The target is an HPr-rel-A system PqqD family protein from Actinomycetes.

Target sequence: MALRFATDVSTASTDYGTVLLDQRSGQYWELNPTATLIIEALLAGQDEAAATDAVVAEFDIDRERAQNDVTQLVAELRASGLAA

Starting binder sequence: MSMTEEERIKTLEAAVIAYARALKDGYYEGPPDDSLYSIGGPPEYPDDIFLSIFEQFGYGKEVLEEIKEEFPDVETLEEIREKAKEFVKRLLSR

Folding the sequences together gives this model.
């Protein structure tokens, strides 16, 4: 299912990685390179399967592991209110 | 920077709000762990992260100091959000 970020969520690149910023709550999260790729794919409108394929292609890891990472990240974003 | 003006304003406001909230929640030292991703909770030392963000918009350490001076008196998240909008308007007018 397509992930929907809250309307007040922004991303910013830093020397330390990508940061998600939630203007509504003032919460921020730091993303490693794998999570960054996942988020960029989902923001571009790709589904979780496509994001999983991108992770496999970029980081050469098992697709099952990549799929679990995508599923977990999406679940945590939803649980924290950054996404629906 | 190829952001639209609207995206630039939104990101600056979000960064000011997040930094001001991190100041109220306390500081942590050190970078995040080596996990696949880090979600939730304020970091120990947000100054480095937020300076890096503000530098991408052409601002320096003085912005962090201004936030430290202006935001400690606000009590609620809504007050922080309102003040951040006014703060960003001043940044954009410099």
């Amino acid at each position: 299912m397509a992930l929907r970020f809250a309307t007040d969520v922004s991303t910013a690149s830093t020397d330390y990685g990508t940061v998600l910023l939630d203007q509504r709550s003032g919460q921020y999260w730091e993303l490693n390179p794998t999570a960054t790729l996942i988020i960029e794919a989902l923001l571009a409108g790709q589904d979780e399967a496509a994001a999983t394929d991108a992770v496999v292609a970029e980081f050469d890891i098992d697709r099952e592991r990549a799929q679990n990472d995508v599923t977990q990240l999406v679940a945590e974003l939803r649980a924290s209110g950054l996404a629906a | 920077m190829s952001m639209t003006e609207e995206e630039r304003i939104k990101t600056l406001e979000a960064a000011v709000i997040a930094y001001a909230r991190a100041l109220k929640d306390g500081y942590y030292e050190g970078p995040p762990d080596d996990s696949l991703y880090s979600i939730g909770g304020p970091p120990e030392y947000p100054d480095d992260i937020f300076l890096s963000i503000f530098e991408q918009f052409g601002y320096g350490k003085e912005v962090l100091e201004e936030i430290k001076e202006e935001f400690p008196d606000v009590e609620t998240l809504e007050e922080i959000r309102e003040k951040a909008k006014e703060f960003v308007k001043r940044l954009l007018s410099r």

All structures and outcomes here are computed predictions, untested by experiment.

## Candidate 1: A14S and F50V

In the binder, A14 on helix 1 rests against target L21 and Q23, and F50 on helix 2 against target L21 and Y28. With both substituted, predicted binding is weaker, so the starting design remains the current lead. Serine keeps only L21, and valine makes no lasting contact. Thinner hydrophobic cover around L21 probably hurts, though either substitution could be responsible.

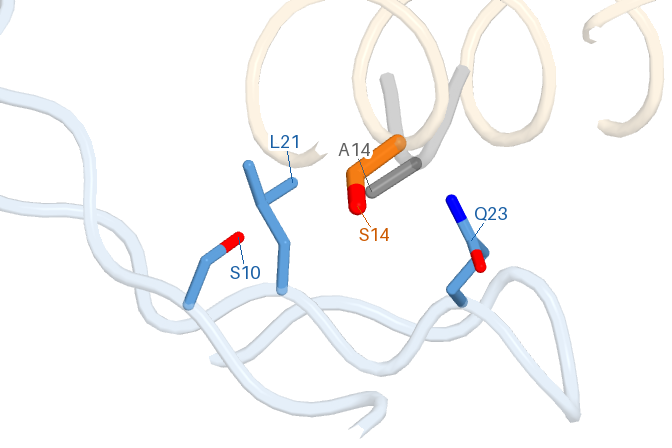
A14S beside target S10, L21 and Q23, with the old side chain gray, the new one orange and target residues blue. Only one of the repeated predictions is pictured each time, with dashes for its possible hydrogen bonds; the description keeps to bonds found in a majority of the models.

## Candidate 2: Y37E and I39M

On the binder's strand, Y37 lies against target L73 and hydrogen-bonds to E76, while I39 touches target W29. Predicted binding is about the same, and neither substitution is kept. Glutamate only grazes E76, but methionine reaches target L31, A35, I39 and L73 and pairs its backbone with N32. Binder L36 also changes partners, suggesting that the segment shifts and compensates.

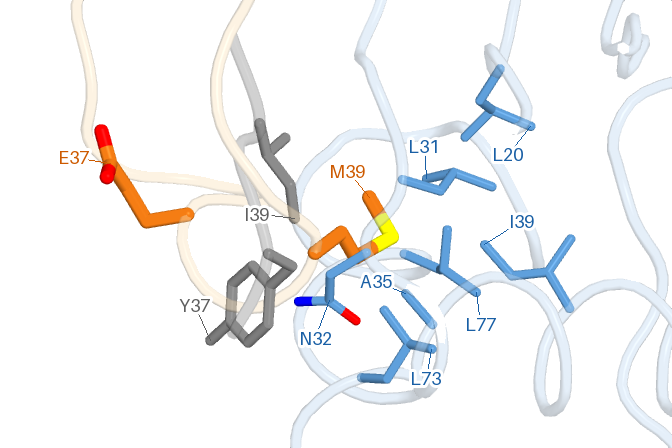
I39M and Y37E near target L31, N32, A35 and L73, with the old binder laid onto the new pose.

## Candidate 3: G40E and L77E

Binder G40, in a loop, has no steady partner, and L77 on helix 4 touches target S25. This pair weakens predicted binding and is dropped. The new E40 skims target E30, E77 skims target R24 and S25, and binder Y37 loses its hydrogen bond to target E76. Both charges may be poorly accommodated without firm partners.

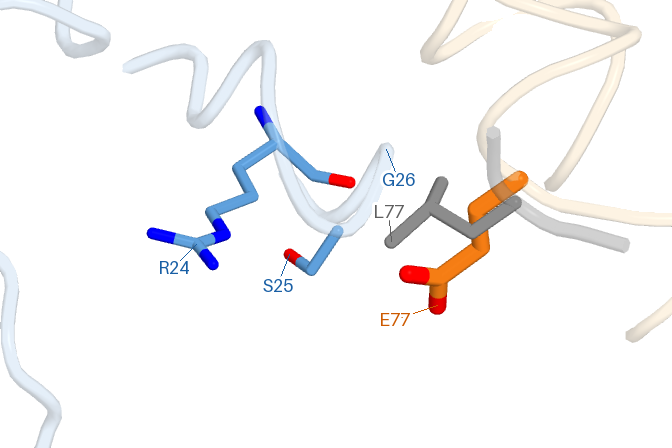
L77E beside target R24, S25 and G26.

## Candidate 4: I53W and L77W

Tryptophans replace binder I53, which meets target A12 and T14 from helix 2, and binder L77, next to target S25. Predicted binding is far weaker, and the current lead stands. The binder cannot be placed reliably, so contacts offer no explanation. Excess bulk at one or both sites is plausible.

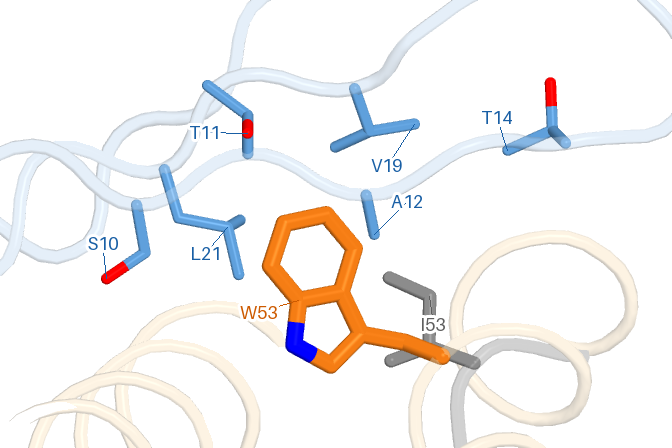
I53W near target A12, T14, V19 and L21.

## Candidate 5: A18T and R21Y

On binder helix 1, A18 touches target Y28, while R21 lies over target G26 and hydrogen-bonds to the S25 backbone. Predicted binding is stronger, making this the current lead. Threonine contacts target L21, G26 and Q27, and tyrosine covers G26, whose lack of a side chain may suit a flat ring. Elsewhere, binder D34 gains a salt bridge to target R65 and binder Y45 a hydrogen bond to target E30, although binder E13 loses its bond to target Q23. Neither substitution can be credited alone.

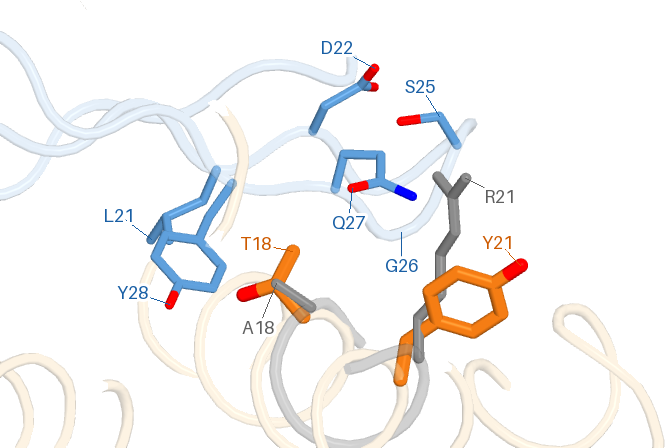
A18T and R21Y beside target L21, S25, G26, Q27 and Y28.

## Candidate 6: S52E

Binder S52, on helix 2, touches target T14 and hydrogen-bonds to the D15 backbone. Glutamate strengthens predicted binding and is carried forward. It retains both interactions but sits close to the negative side chain of D15, so the contacts do not readily explain the gain. Glutamate's greater preference for helices may contribute.

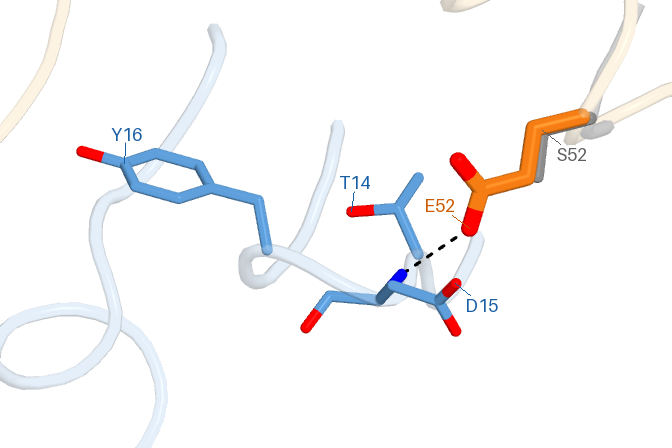
S52E beside target T14, D15 and Y16.

## Candidate 7: L77I

Binder L77 now leans on target S25 and G26. Isoleucine leaves predicted binding essentially unchanged and is not adopted. It holds S25 while losing G26, suggesting that the latter contact matters little.

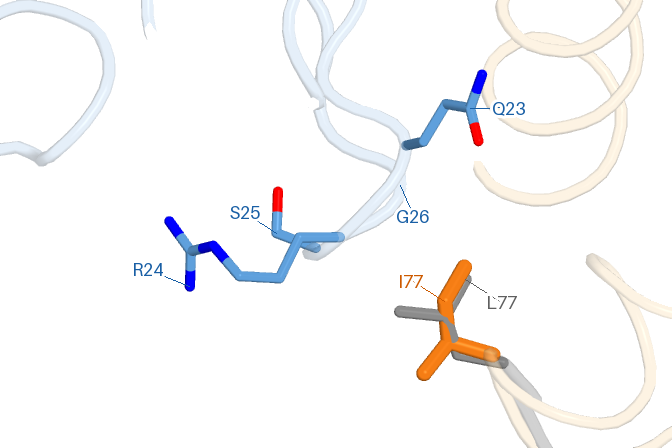
L77I near target R24, S25 and G26.

## Candidate 8: M1S and P46A

The binder's terminal M1 has no lasting target contact, and P46 on helix 2 only brushes target Y28. Predicted binding comes out stronger, and both substitutions join the current lead. Neither new residue adds contacts, but binder I49 now settles against target Y28 and E30. Removing proline may let the helix adjust, though its effect is not separated from that of M1S.

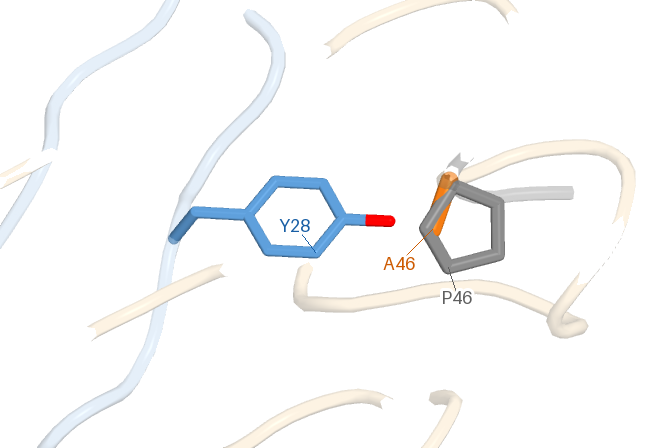
P46A beside target Y28.

## Candidate 9: Y21F and A46K

Binder Y21 covers target G26, and binder A46 sits at the fringe of target Y28. There is little change in predicted binding, so the current lead stays. Phenylalanine still covers G26 and lysine remains peripheral, while binder I49 loses Y28. The tyrosine hydroxyl appears dispensable.

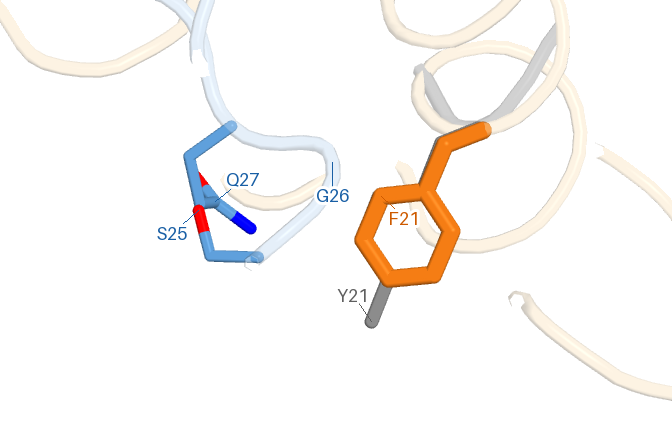
Y21F beside target S25, G26 and Q27.

## Candidate 10: T11H and E52N

Binder T11, on helix 1, touches target S10, while binder E52 engages target T14 and the D15 backbone. The result is weaker predicted binding, and both are set aside. Histidine adds a hydrogen bond to the target T11 backbone, and asparagine replaces the like-charge approach to D15 with another hydrogen bond. These apparent gains do not explain the result. Asparagine's poor helix preference, or binder I49 losing target E30, might outweigh them.

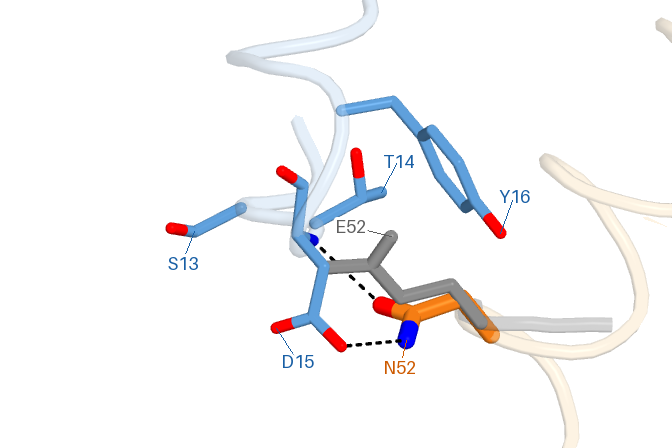
E52N near target T14, D15 and Y16.

## Candidate 11: F50M

Binder F50 sits against target L21 and Y28. With methionine, predicted binding holds roughly level, and phenylalanine is retained. Methionine keeps both partners, and binder I53 also reaches L21. The site seems to need hydrophobic reach more than a ring, consistent with the shorter valine losing contact earlier.

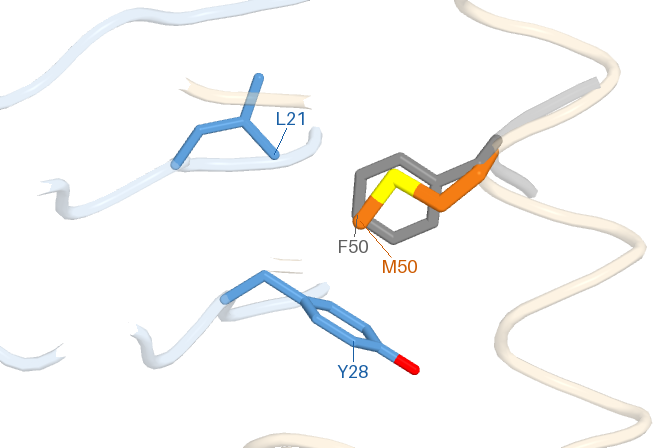
F50M beside target L21 and Y28.

## Candidate 12: Y21R and L36Y

Binder Y21 lies on target G26. The binder's loop residue L36 nestles among target T34, A35, D69 and L73, pairing its backbone with N32. Predicted binding weakens, and the pair is discarded. Arginine restores its bond to the target S25 backbone, while tyrosine keeps N32 and D69 but loses the rest. A poor fit at position 36 is likely, though undoing part of candidate 5 may also cost.

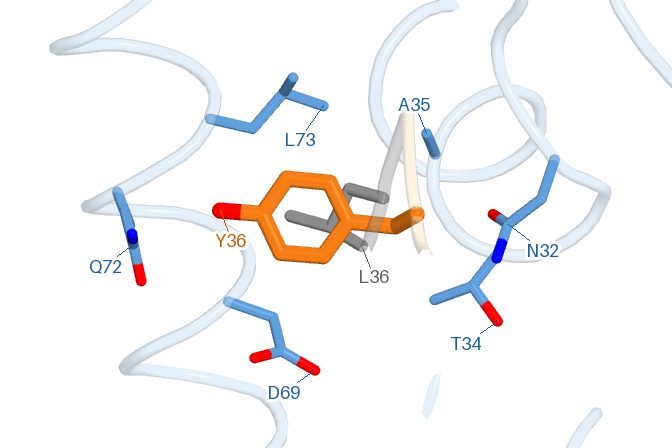
L36Y among target N32, T34, A35, D69 and L73.

## Candidate 13: A22I and G40Y

Both binder positions now meet target Y28, A22 by contact from helix 1 and G40 through a hydrogen bond between backbones. Enlarging them makes predicted binding far weaker, and neither is kept. Both new side chains touch Y28, but the backbone bond is gone. Crowding, or losing a conformation that glycine allows, could disturb the pairing.

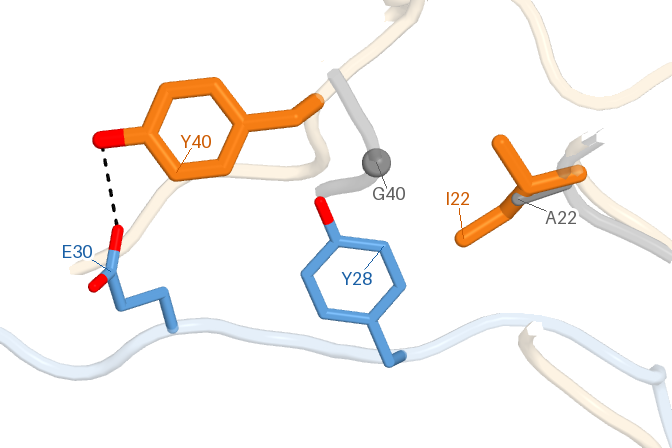
G40Y and A22I near target Y28 and E30.

## Candidate 14: A14N

Binder A14 contacts target L21 and Q23. Predicted binding is much the same with asparagine, so alanine stays. Asparagine keeps those contacts and hydrogen-bonds to target S10, Q23 and the D8 backbone. Losses elsewhere, including the salt bridge from binder D34 to target R65, may cancel the benefit.

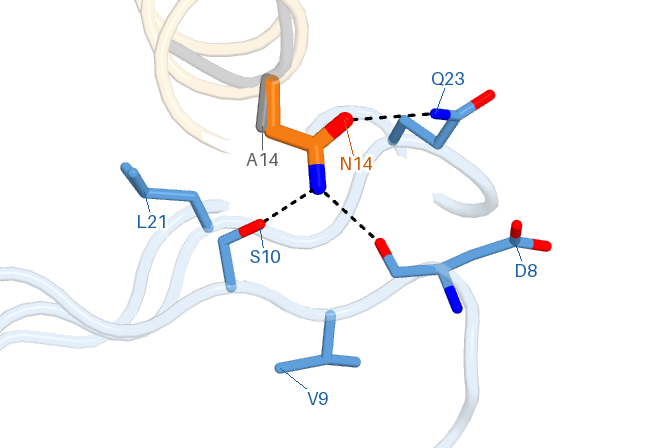
A14N among target D8, S10, L21 and Q23.

## Candidate 15: Y37V and F50M

Binder Y37 now lies against target W29, L31 and E76, hydrogen-bonding to the last, while binder F50 covers target L21 and Y28. Together the substitutions give weaker predicted binding and are not retained. Methionine preserves its contacts. Valine adds target L73 but loses the hydrogen bond, and the binder's D34 salt bridge and Y45 hydrogen bond also disappear. Since F50M alone is neutral, Y37V is the likely cause.

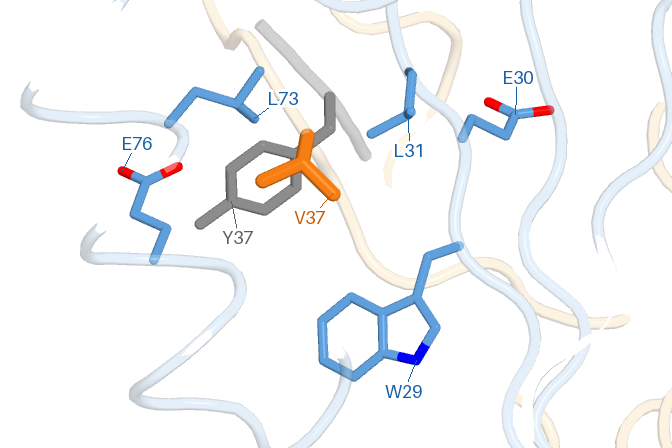
Y37V beside target W29, L31, L73 and E76.

## Candidate 16: S38I

On the binder's strand, S38 pairs its backbone with that of target E30. Predicted binding hardly moves, and the current lead is unchanged. Isoleucine makes the same bond, so the main chain probably does the work here.

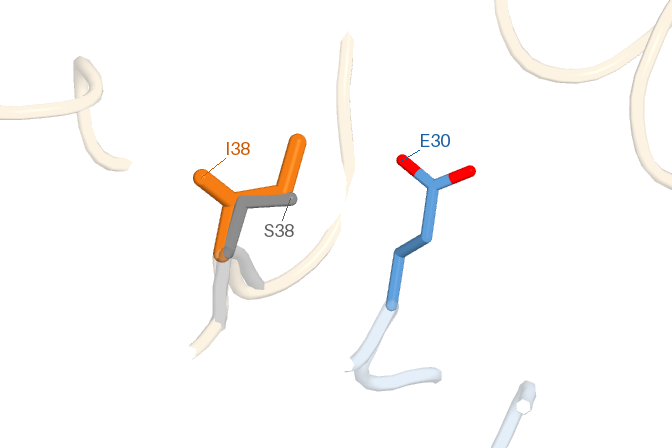
S38I beside target E30.

## Candidate 17: Y37L

This substitution alone replaces binder Y37, with its ring against target W29 and L31 and its hydrogen bond to E76. Predicted binding is weaker, so tyrosine stays. Leucine additionally reaches target L77 and L82, but the E76 bond and the binder's D34 salt bridge are lost. As with valine, extra hydrophobic contact seems unable to replace a ring with a polar tip.

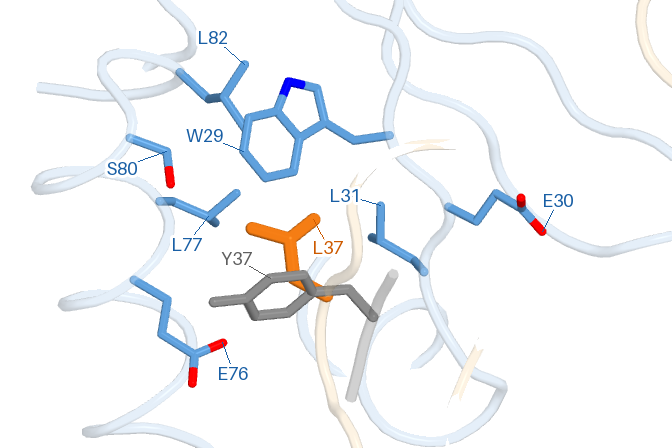
Y37L among target W29, L31, E76, L77 and L82.

## The overall best design

Candidate 8 is the best, carrying M1S, A18T, R21Y, P46A and S52E. Its predicted binding is far stronger than the starting design's, and its interface is modelled with confidence.

Final binder sequence: SSMTEEERIKTLEAAVITYAYALKDGYYEGPPDDSLYSIGGPPEYADDIFLEIFEQFGYGKEVLEEIKEEFPDVETLEEIREKAKEFVKRLLSR

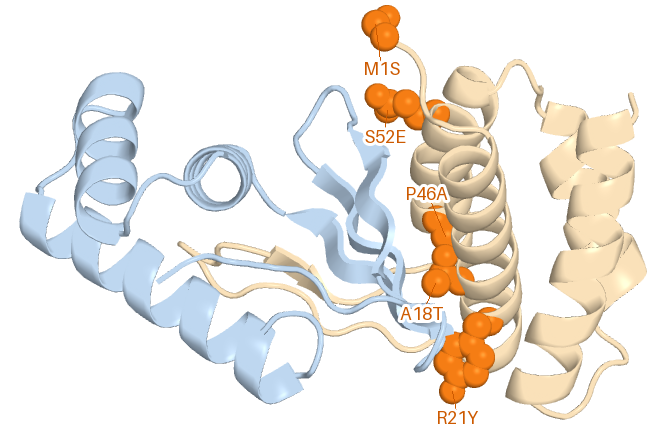
The final complex, with the target pale blue, the binder pale orange and side chains that differ from the start as orange spheres.

## What this target wants

The predictions favor a binder whose residues 36, 38 and 40 pair with the target backbone at N32, E30 and Y28. Along that stretch they prefer leucine at 36, tyrosine at 37 and glycine at 40, while 38 accepts serine or isoleucine. On the binder's helices, they favor phenylalanine or methionine at 50 against target L21 and Y28, threonine at 18 together with an aromatic ring at 21 over target G26, and glutamate at 52. Alanine at 46 appears preferable to proline.

They argue against aliphatic replacements at binder position 37 and, on evidence from paired substitutions, against added bulk at 22 and 40 or tryptophans at 53 and 77. Extra hydrogen bonds or contacts do not by themselves ensure stronger predicted binding.